# Reshaping a minibinder for RatA

The starting design is an 82-residue minibinder that lays its first helix across a largely hydrophobic surface of RatA, the ribosome association toxin of Rickettsia prowazekii. All structures and binding effects here are computed predictions, not measurements.

Target sequence: MLSFQHTKILPYKPKKLFDLVWDIKSYPQFLPWCAAARIISENNQEVISELVIQLKGLSEKYNSRVINTITDNGIYLIDTVAISGPFEYLKSTWQFIPHSTGTELKFFINFKMTSVILDKLIGSYFTIATEKMILAFEKRAKEVIK

Starting binder: QNPLKFSENLSDDEQVMVLILAMIKALRYLEANMPKMTEEELEEYLDDFEENFPEEFKEIVKEFKEESKEAFKEVKKEQKKQ

Backbone model:
Amino acid sequence: MLSFQHTKILPYKPKKLFDLVWDIKSYPQFLPWCAAARIISENNQEVISELVIQLKGLSEKYNSRVINTITDNGIYLIDTVAISGPFEYLKSTWQFIPHSTGTELKFFINFKMTSVILDKLIGSYFTIATEKMILAFEKRAKEVIK
Amino acid sequence: QNPLKFSENLSDDEQVMVLILAMIKALRYLEANMPKMTEEELEEYLDDFEENFPEEFKEIVKEFKEESKEAFKEVKKEQKKQ
Repeated sequence: MLSFQHTKILPYKPKKLFDLVWDIKSYPQFLPWCAAARIISENNQEVISELVIQLKGLSEKYNSRVINTITDNGIYLIDTVAISGPFEYLKSTWQFIPHSTGTELKFFINFKMTSVILDKLIGSYFTIATEKMILAFEKRAKEVIK
Repeated sequence: QNPLKFSENLSDDEQVMVLILAMIKALRYLEANMPKMTEEELEEYLDDFEENFPEEFKEIVKEFKEESKEAFKEVKKEQKKQ
């Protein structure tokens, strides 16, 4: 089992960051290794998506259920669970918490691969991979949000 | 037969990601094909898979081969029951 948590203050309104992360079909434009994103079904609160991860001619795809929630005190949440792929389970949460200078962004992920060998291999480097993903979202925010 | 060569210079995180993706691909191939494979075909596939990796991954690849051989025995055992 692997878990990772990241927190940062960003100078954008919570809804702007939420909209960026909620726009899953745009992920191939800026996320490293994301070659494709396909929307299987969607409504205002739920997306079922397929992501394709590709590097050096190797690829893997997985399906996820992605749900948004807006709390009474104005926190935006995006929760993801994997519903297919090489995971025994994968859960993640984005939180966009109002802050005086913008947003307190929190990210949490917890997962286990179906293979013990994959868990051992990923455990060495998943922090770096997750940090690169978060940096890609931050870079995208700077490009597209005022 | 689908081994990829990983003898190129790669950054540390690229090496790990390529290995993860390669192992996922191998697991999917074996899951789909083990019922139809002979023991000799499995050994050949695992040996070819191992040849694609640099020496520093030898221990992880060895564990993968051992787990695959155990999974093969279970698949063949279940086939006899059916």

Along binder helix 1, M17, V18 and L21 cover RatA's L55, while V16, L19, I20, M23 and L27 meet its helical stretch from I117 to Y125. Salt bridges flank this patch, joining binder D13 to target K132 and binder R28 to target E60. The binder's opening loop reaches RatA's K56 and L58, and helix 3 leans against RatA's I117.

1. Does V16F hurt binding? No, predicted binding is essentially unchanged. The phenylalanine on helix 1 touches RatA's L121 and Y125, just as valine does. There seems to be room for a ring but no reward for it, so the starting design remains the current lead.

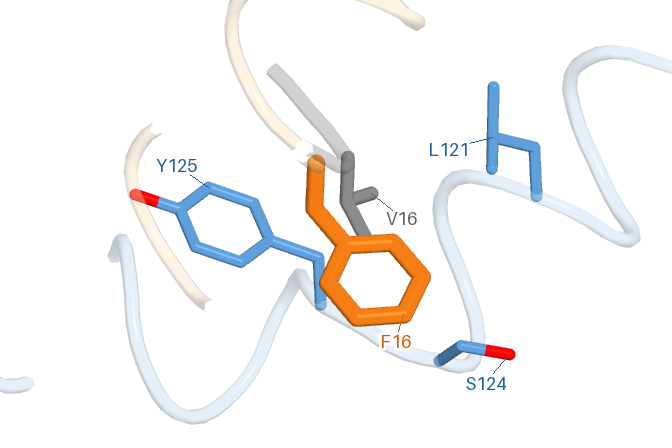
V16F beside RatA's L121, S124 and Y125, with the old side chain in gray, the new one in orange and target residues in blue. The close-ups each come from a single predicted structure, whose polar contacts are dashed; the text follows the consensus of the predictions, so the two can differ.

2. Suppose D12G is introduced: what happens to binding? Probably little, the model says, and the current lead stays. Neither residue keeps steady contact with RatA. Glycine tends to destabilize helices, but no net cost shows at this spot on helix 1.

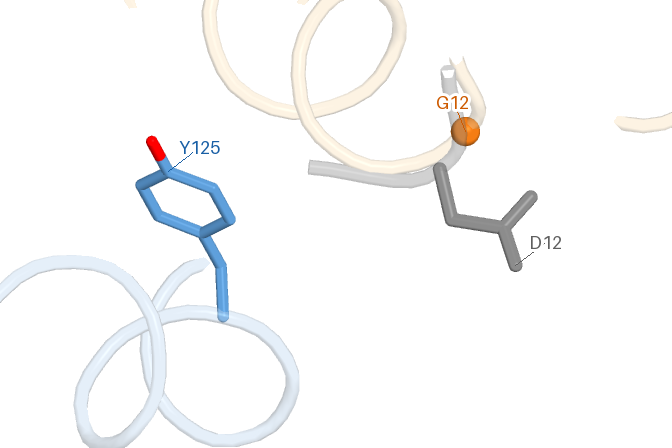
D12G, shown with RatA's Y125.

3. In the model, does L4V+I20M tighten or loosen the complex? Neither, so the pair is dropped. The shorter valine in the opening loop still reaches RatA's L58. On helix 1, methionine keeps target I122 but gives up target L121. Both replacements remain hydrophobic, which may be why they are tolerated.

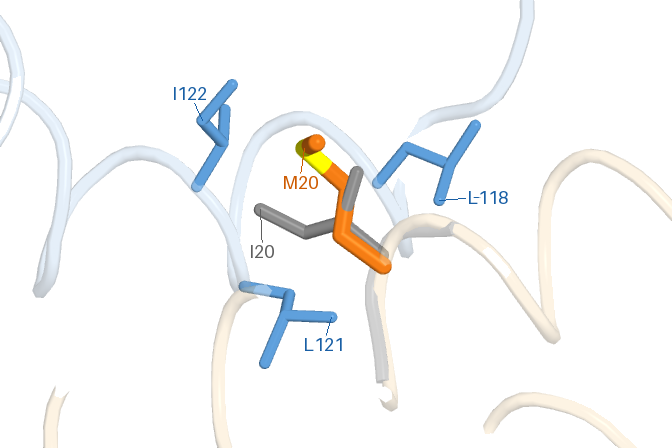
I20M with RatA's L118, L121 and I122.

4. Does V16F+M17F hurt binding? Yes, predicted binding weakens, and the current lead stands. F16 leaves RatA's L121 to lie against its Y125, F126 and A129, while F17 trades target L55 for W33. The binder shifts, and its D13 loses the salt bridge to target K132. Since V16F alone is neutral, the likely trouble is the ring at 17 or the bulk of two neighboring rings.

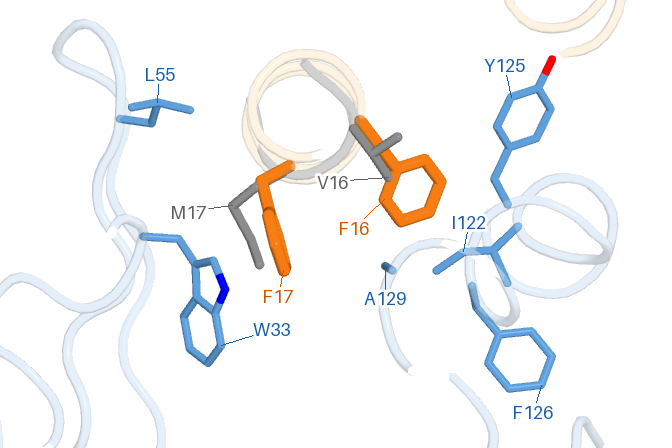
V16F+M17F among RatA's W33, L55, Y125, F126 and A129, with the old binder overlaid on the new pose.

5. What would happen to binding with V16D+M17P+E67Q? It would probably weaken, by the prediction, so the variant is set aside. The model cannot place it reliably, leaving no new contacts to interpret. Each replacement is suspect: aspartate puts charge where valine meets RatA's L121 and Y125, proline can disrupt helix 1 beside target L55, and glutamine removes a helix 3 charge near target I117.

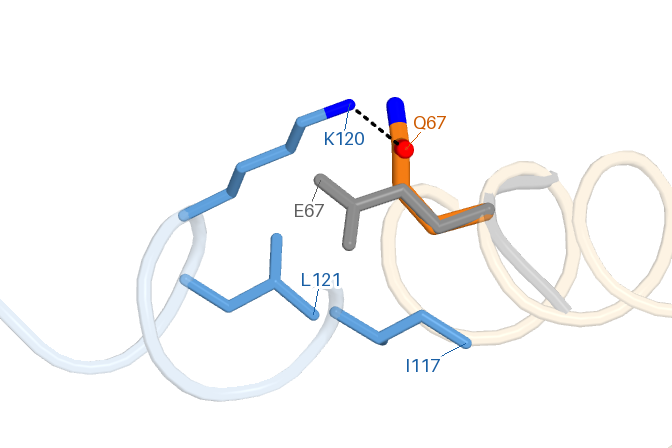
E67Q with RatA's I117, K120 and L121, the old binder overlaid on the new pose.

6. Does L27A tighten or loosen the modelled complex? It tightens it greatly. Alanine on helix 1 still touches RatA's L118, but the binder settles differently: V16 gains target I128, M17 gains target I53, and L19 moves from target L121 to Y125, while some other contacts lapse. Perhaps leucine props the helix away from a better fit that a small side chain allows. This variant becomes the current lead.

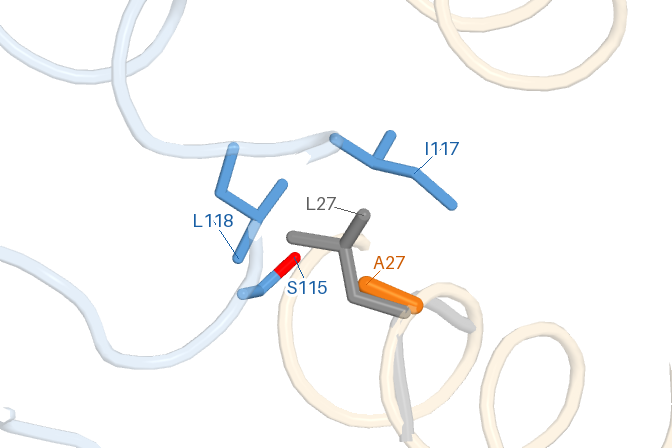
L27A near RatA's S115, I117 and L118, with the old binder overlaid on the new pose.

7. Does E8D+E63R+A71L hurt binding? No, it is predicted to help, and all three replacements join the current lead. Loop position 8 has no lasting target contact either way. On helix 3, R63 rests against RatA's L121 as the glutamate does, and L71 offers target I117 more hydrophobic surface than alanine can. Binder M23 also picks up target L118. The leucine is a plausible contributor, but this variant cannot separate the three.

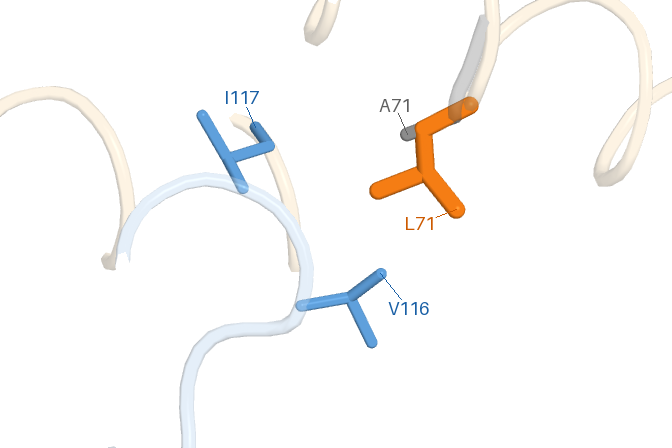
A71L beside RatA's V116 and I117.

8. Suppose S68Y+K69R goes into helix 3: how does binding respond? It likely improves, according to the model, and both replacements are carried forward. Serine only grazes RatA's I117, whereas tyrosine sits against it. Binder E67 also gains that contact, although E31 loses it, along with hydrogen bonds to the backbone of target V116 and I117. Position 69 has no steady partner before or after. Better burial of target I117 may explain the gain, though the tyrosine is not tested alone.

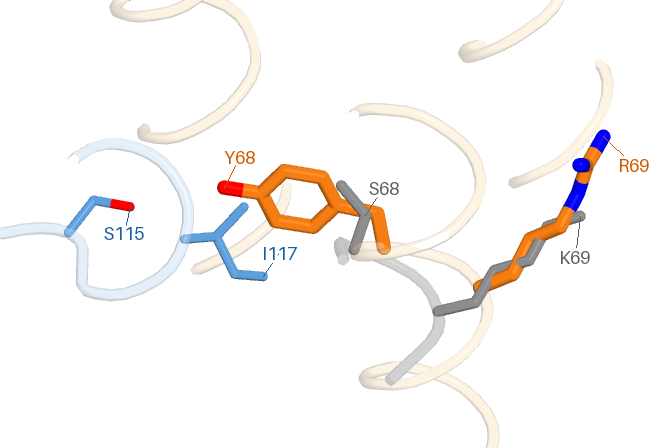
S68Y+K69R with RatA's S115 and I117.

9. In the model, does Q15K+E59D tighten or loosen the complex? Neither, and the current lead is kept. These positions, on helices 1 and 3, have no persistent contact with RatA in either form, so the added positive charge and shorter acid presumably have little to act on.

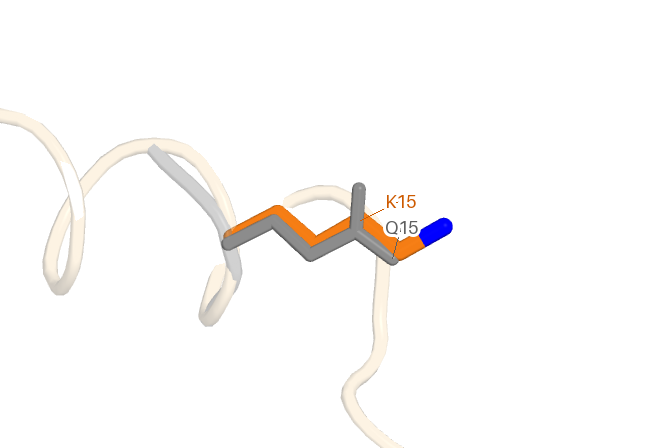
Q15K, with no target residue near enough to draw.

10. Does M17I hurt binding? No, computed binding stays about the same, and methionine is retained. Isoleucine preserves helix 1's contacts with RatA's W33 and L55 and adds its A129, while binder L4 slips off target L58. This hydrophobic site appears to accept a branched side chain as readily as a flexible one.

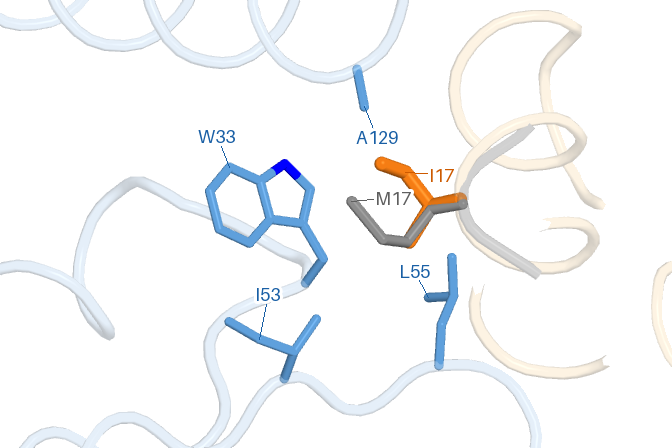
M17I among RatA's W33, I53, L55 and A129.

11. What would M17I+M34I do to binding? Probably very little, the prediction suggests, so the current lead holds. I17 again meets RatA's W33, L55 and A129, and position 34, farther along helix 1, has no steady target contact with either side chain. The opening loop rearranges, with D8 hydrogen bonding to target K56 through a backbone group, to no evident benefit.

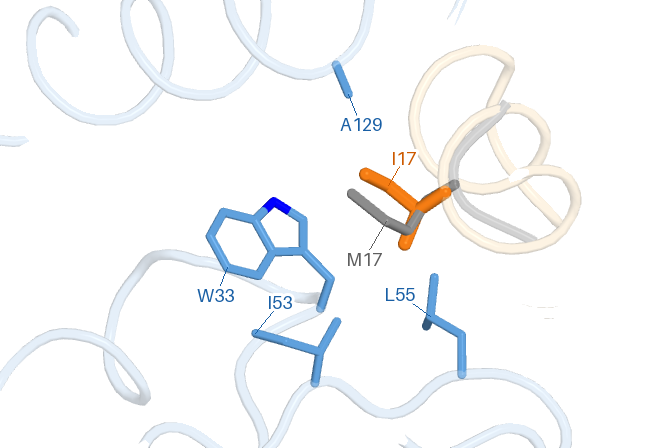
M17I in the double variant, with RatA's W33, I53, L55 and A129.

12. Does F64I+E67D tighten or loosen the computed complex? It loosens it, and neither replacement is kept. I64 still touches RatA's L121. D67 holds on to target I117 and the salt bridge with target K120, but no longer reaches target L121, which binder R63 also loses. The smaller side chains may leave helix 3 covering this ridge less fully, though the blame cannot be divided between them.

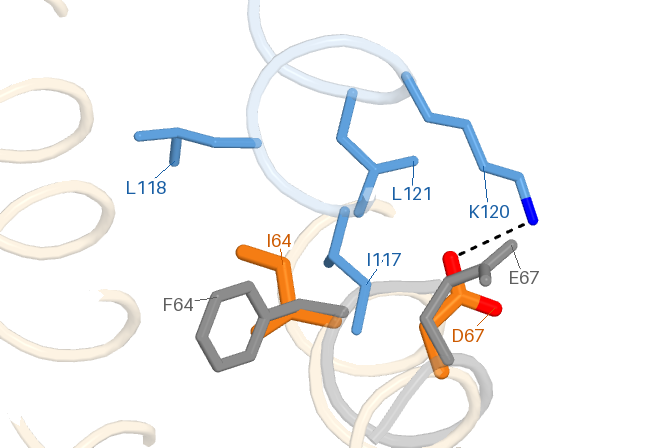
F64I+E67D with RatA's I117, L118, K120 and L121.

13. Does L21I hurt binding? No, the predicted effect is negligible, and leucine stays. Both isomers reach from helix 1 to RatA's strand residues I53 and L58, with isoleucine touching target S59 in place of E60. Their matching size and hydrophobicity probably matter more here than where they branch.

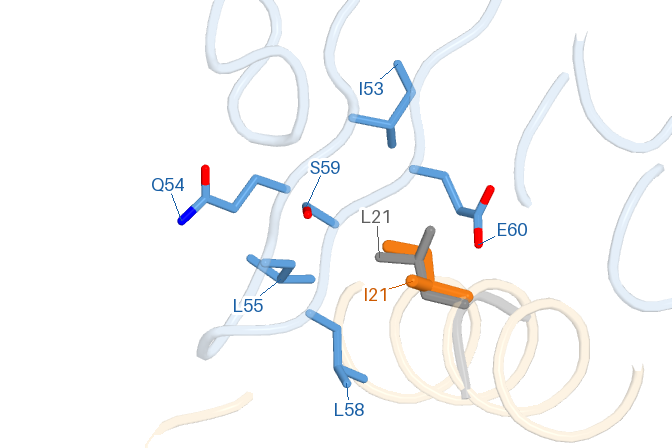
L21I against RatA's I53, L55, L58, S59 and E60.

14. Suppose E31Y is introduced: what happens to binding? It is expected to weaken, so the current lead keeps its glutamate. That helix 1 residue hydrogen bonds to RatA's S115, while tyrosine finds no stable partner. Binder Y68 takes up a bond to target S115, but D13 loses its salt bridge to target K132. The ring seems a poor substitute for a carboxylate at this polar spot.

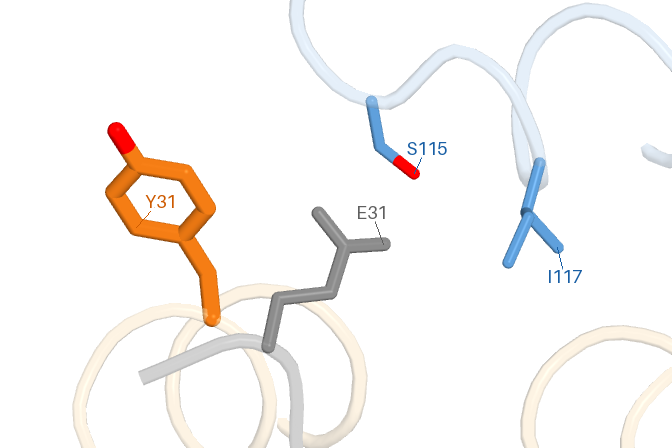
E31Y near RatA's S115 and I117.

15. In the model, does L4E+F6L tighten or loosen the complex? Neither, and the pair is not adopted. Glutamate at position 4 gives up RatA's hydrophobic L58, but L6 reaches it where F6 has no steady contact. One loop residue apparently stands in for another.

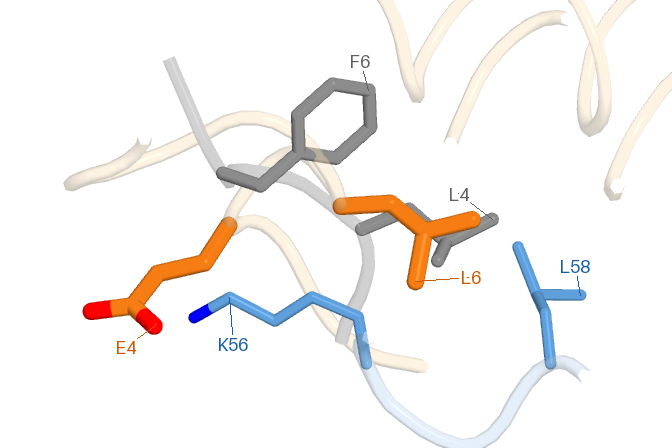
L4E+F6L with RatA's K56 and L58.

The best design overall is variant 8, which carries E8D+L27A+E63R+S68Y+K69R+A71L. It is predicted to bind far better than the start, with a confidently modelled interface.

Final binder: QNPLKFSDNLSDDEQVMVLILAMIKAARYLEANMPKMTEEELEEYLDDFEENFPEEFKEIVKRFKEEYRELFKEVKKEQKKQ

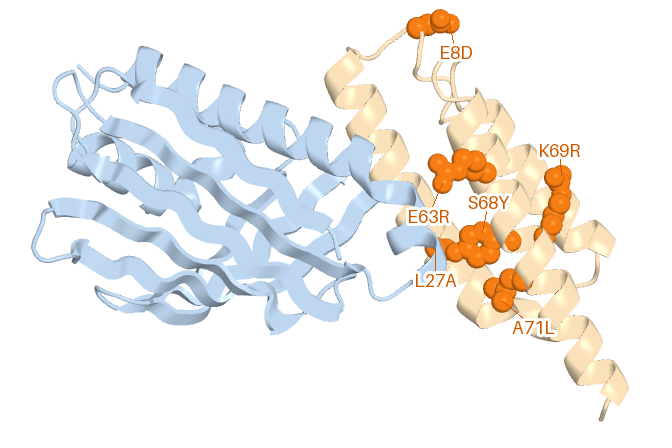
The final complex, with RatA in pale blue, the binder in pale orange and side chains that differ from the start as orange spheres.

So what does RatA want from a binder? The predictions favor a hydrophobic face on helix 1: V16, L19 and I20 around target Y125, M17 against target W33 and L55, L21 on the target's strands, and M23 and I24 at target L118. Similar aliphatic residues are tolerated at binder positions 17, 20 and 21. Position 27 does best small, with alanine giving the clearest predicted gain from a single replacement.

On helix 3, the predictions favor long or bulky side chains over RatA's I117 and L121, as supplied together by binder R63, F64, E67, Y68 and L71. Around this core sit polar partners: binder D13, R28, E31 and E67 pair with target K132, E60, S115 and K120, respectively.

The models argue against paired phenylalanines at binder positions 16 and 17, shrinking 64 and 67 together, and tyrosine at 31. Charge or proline in the hydrophobic face of helix 1 also looks risky, although the two are only tested in combination.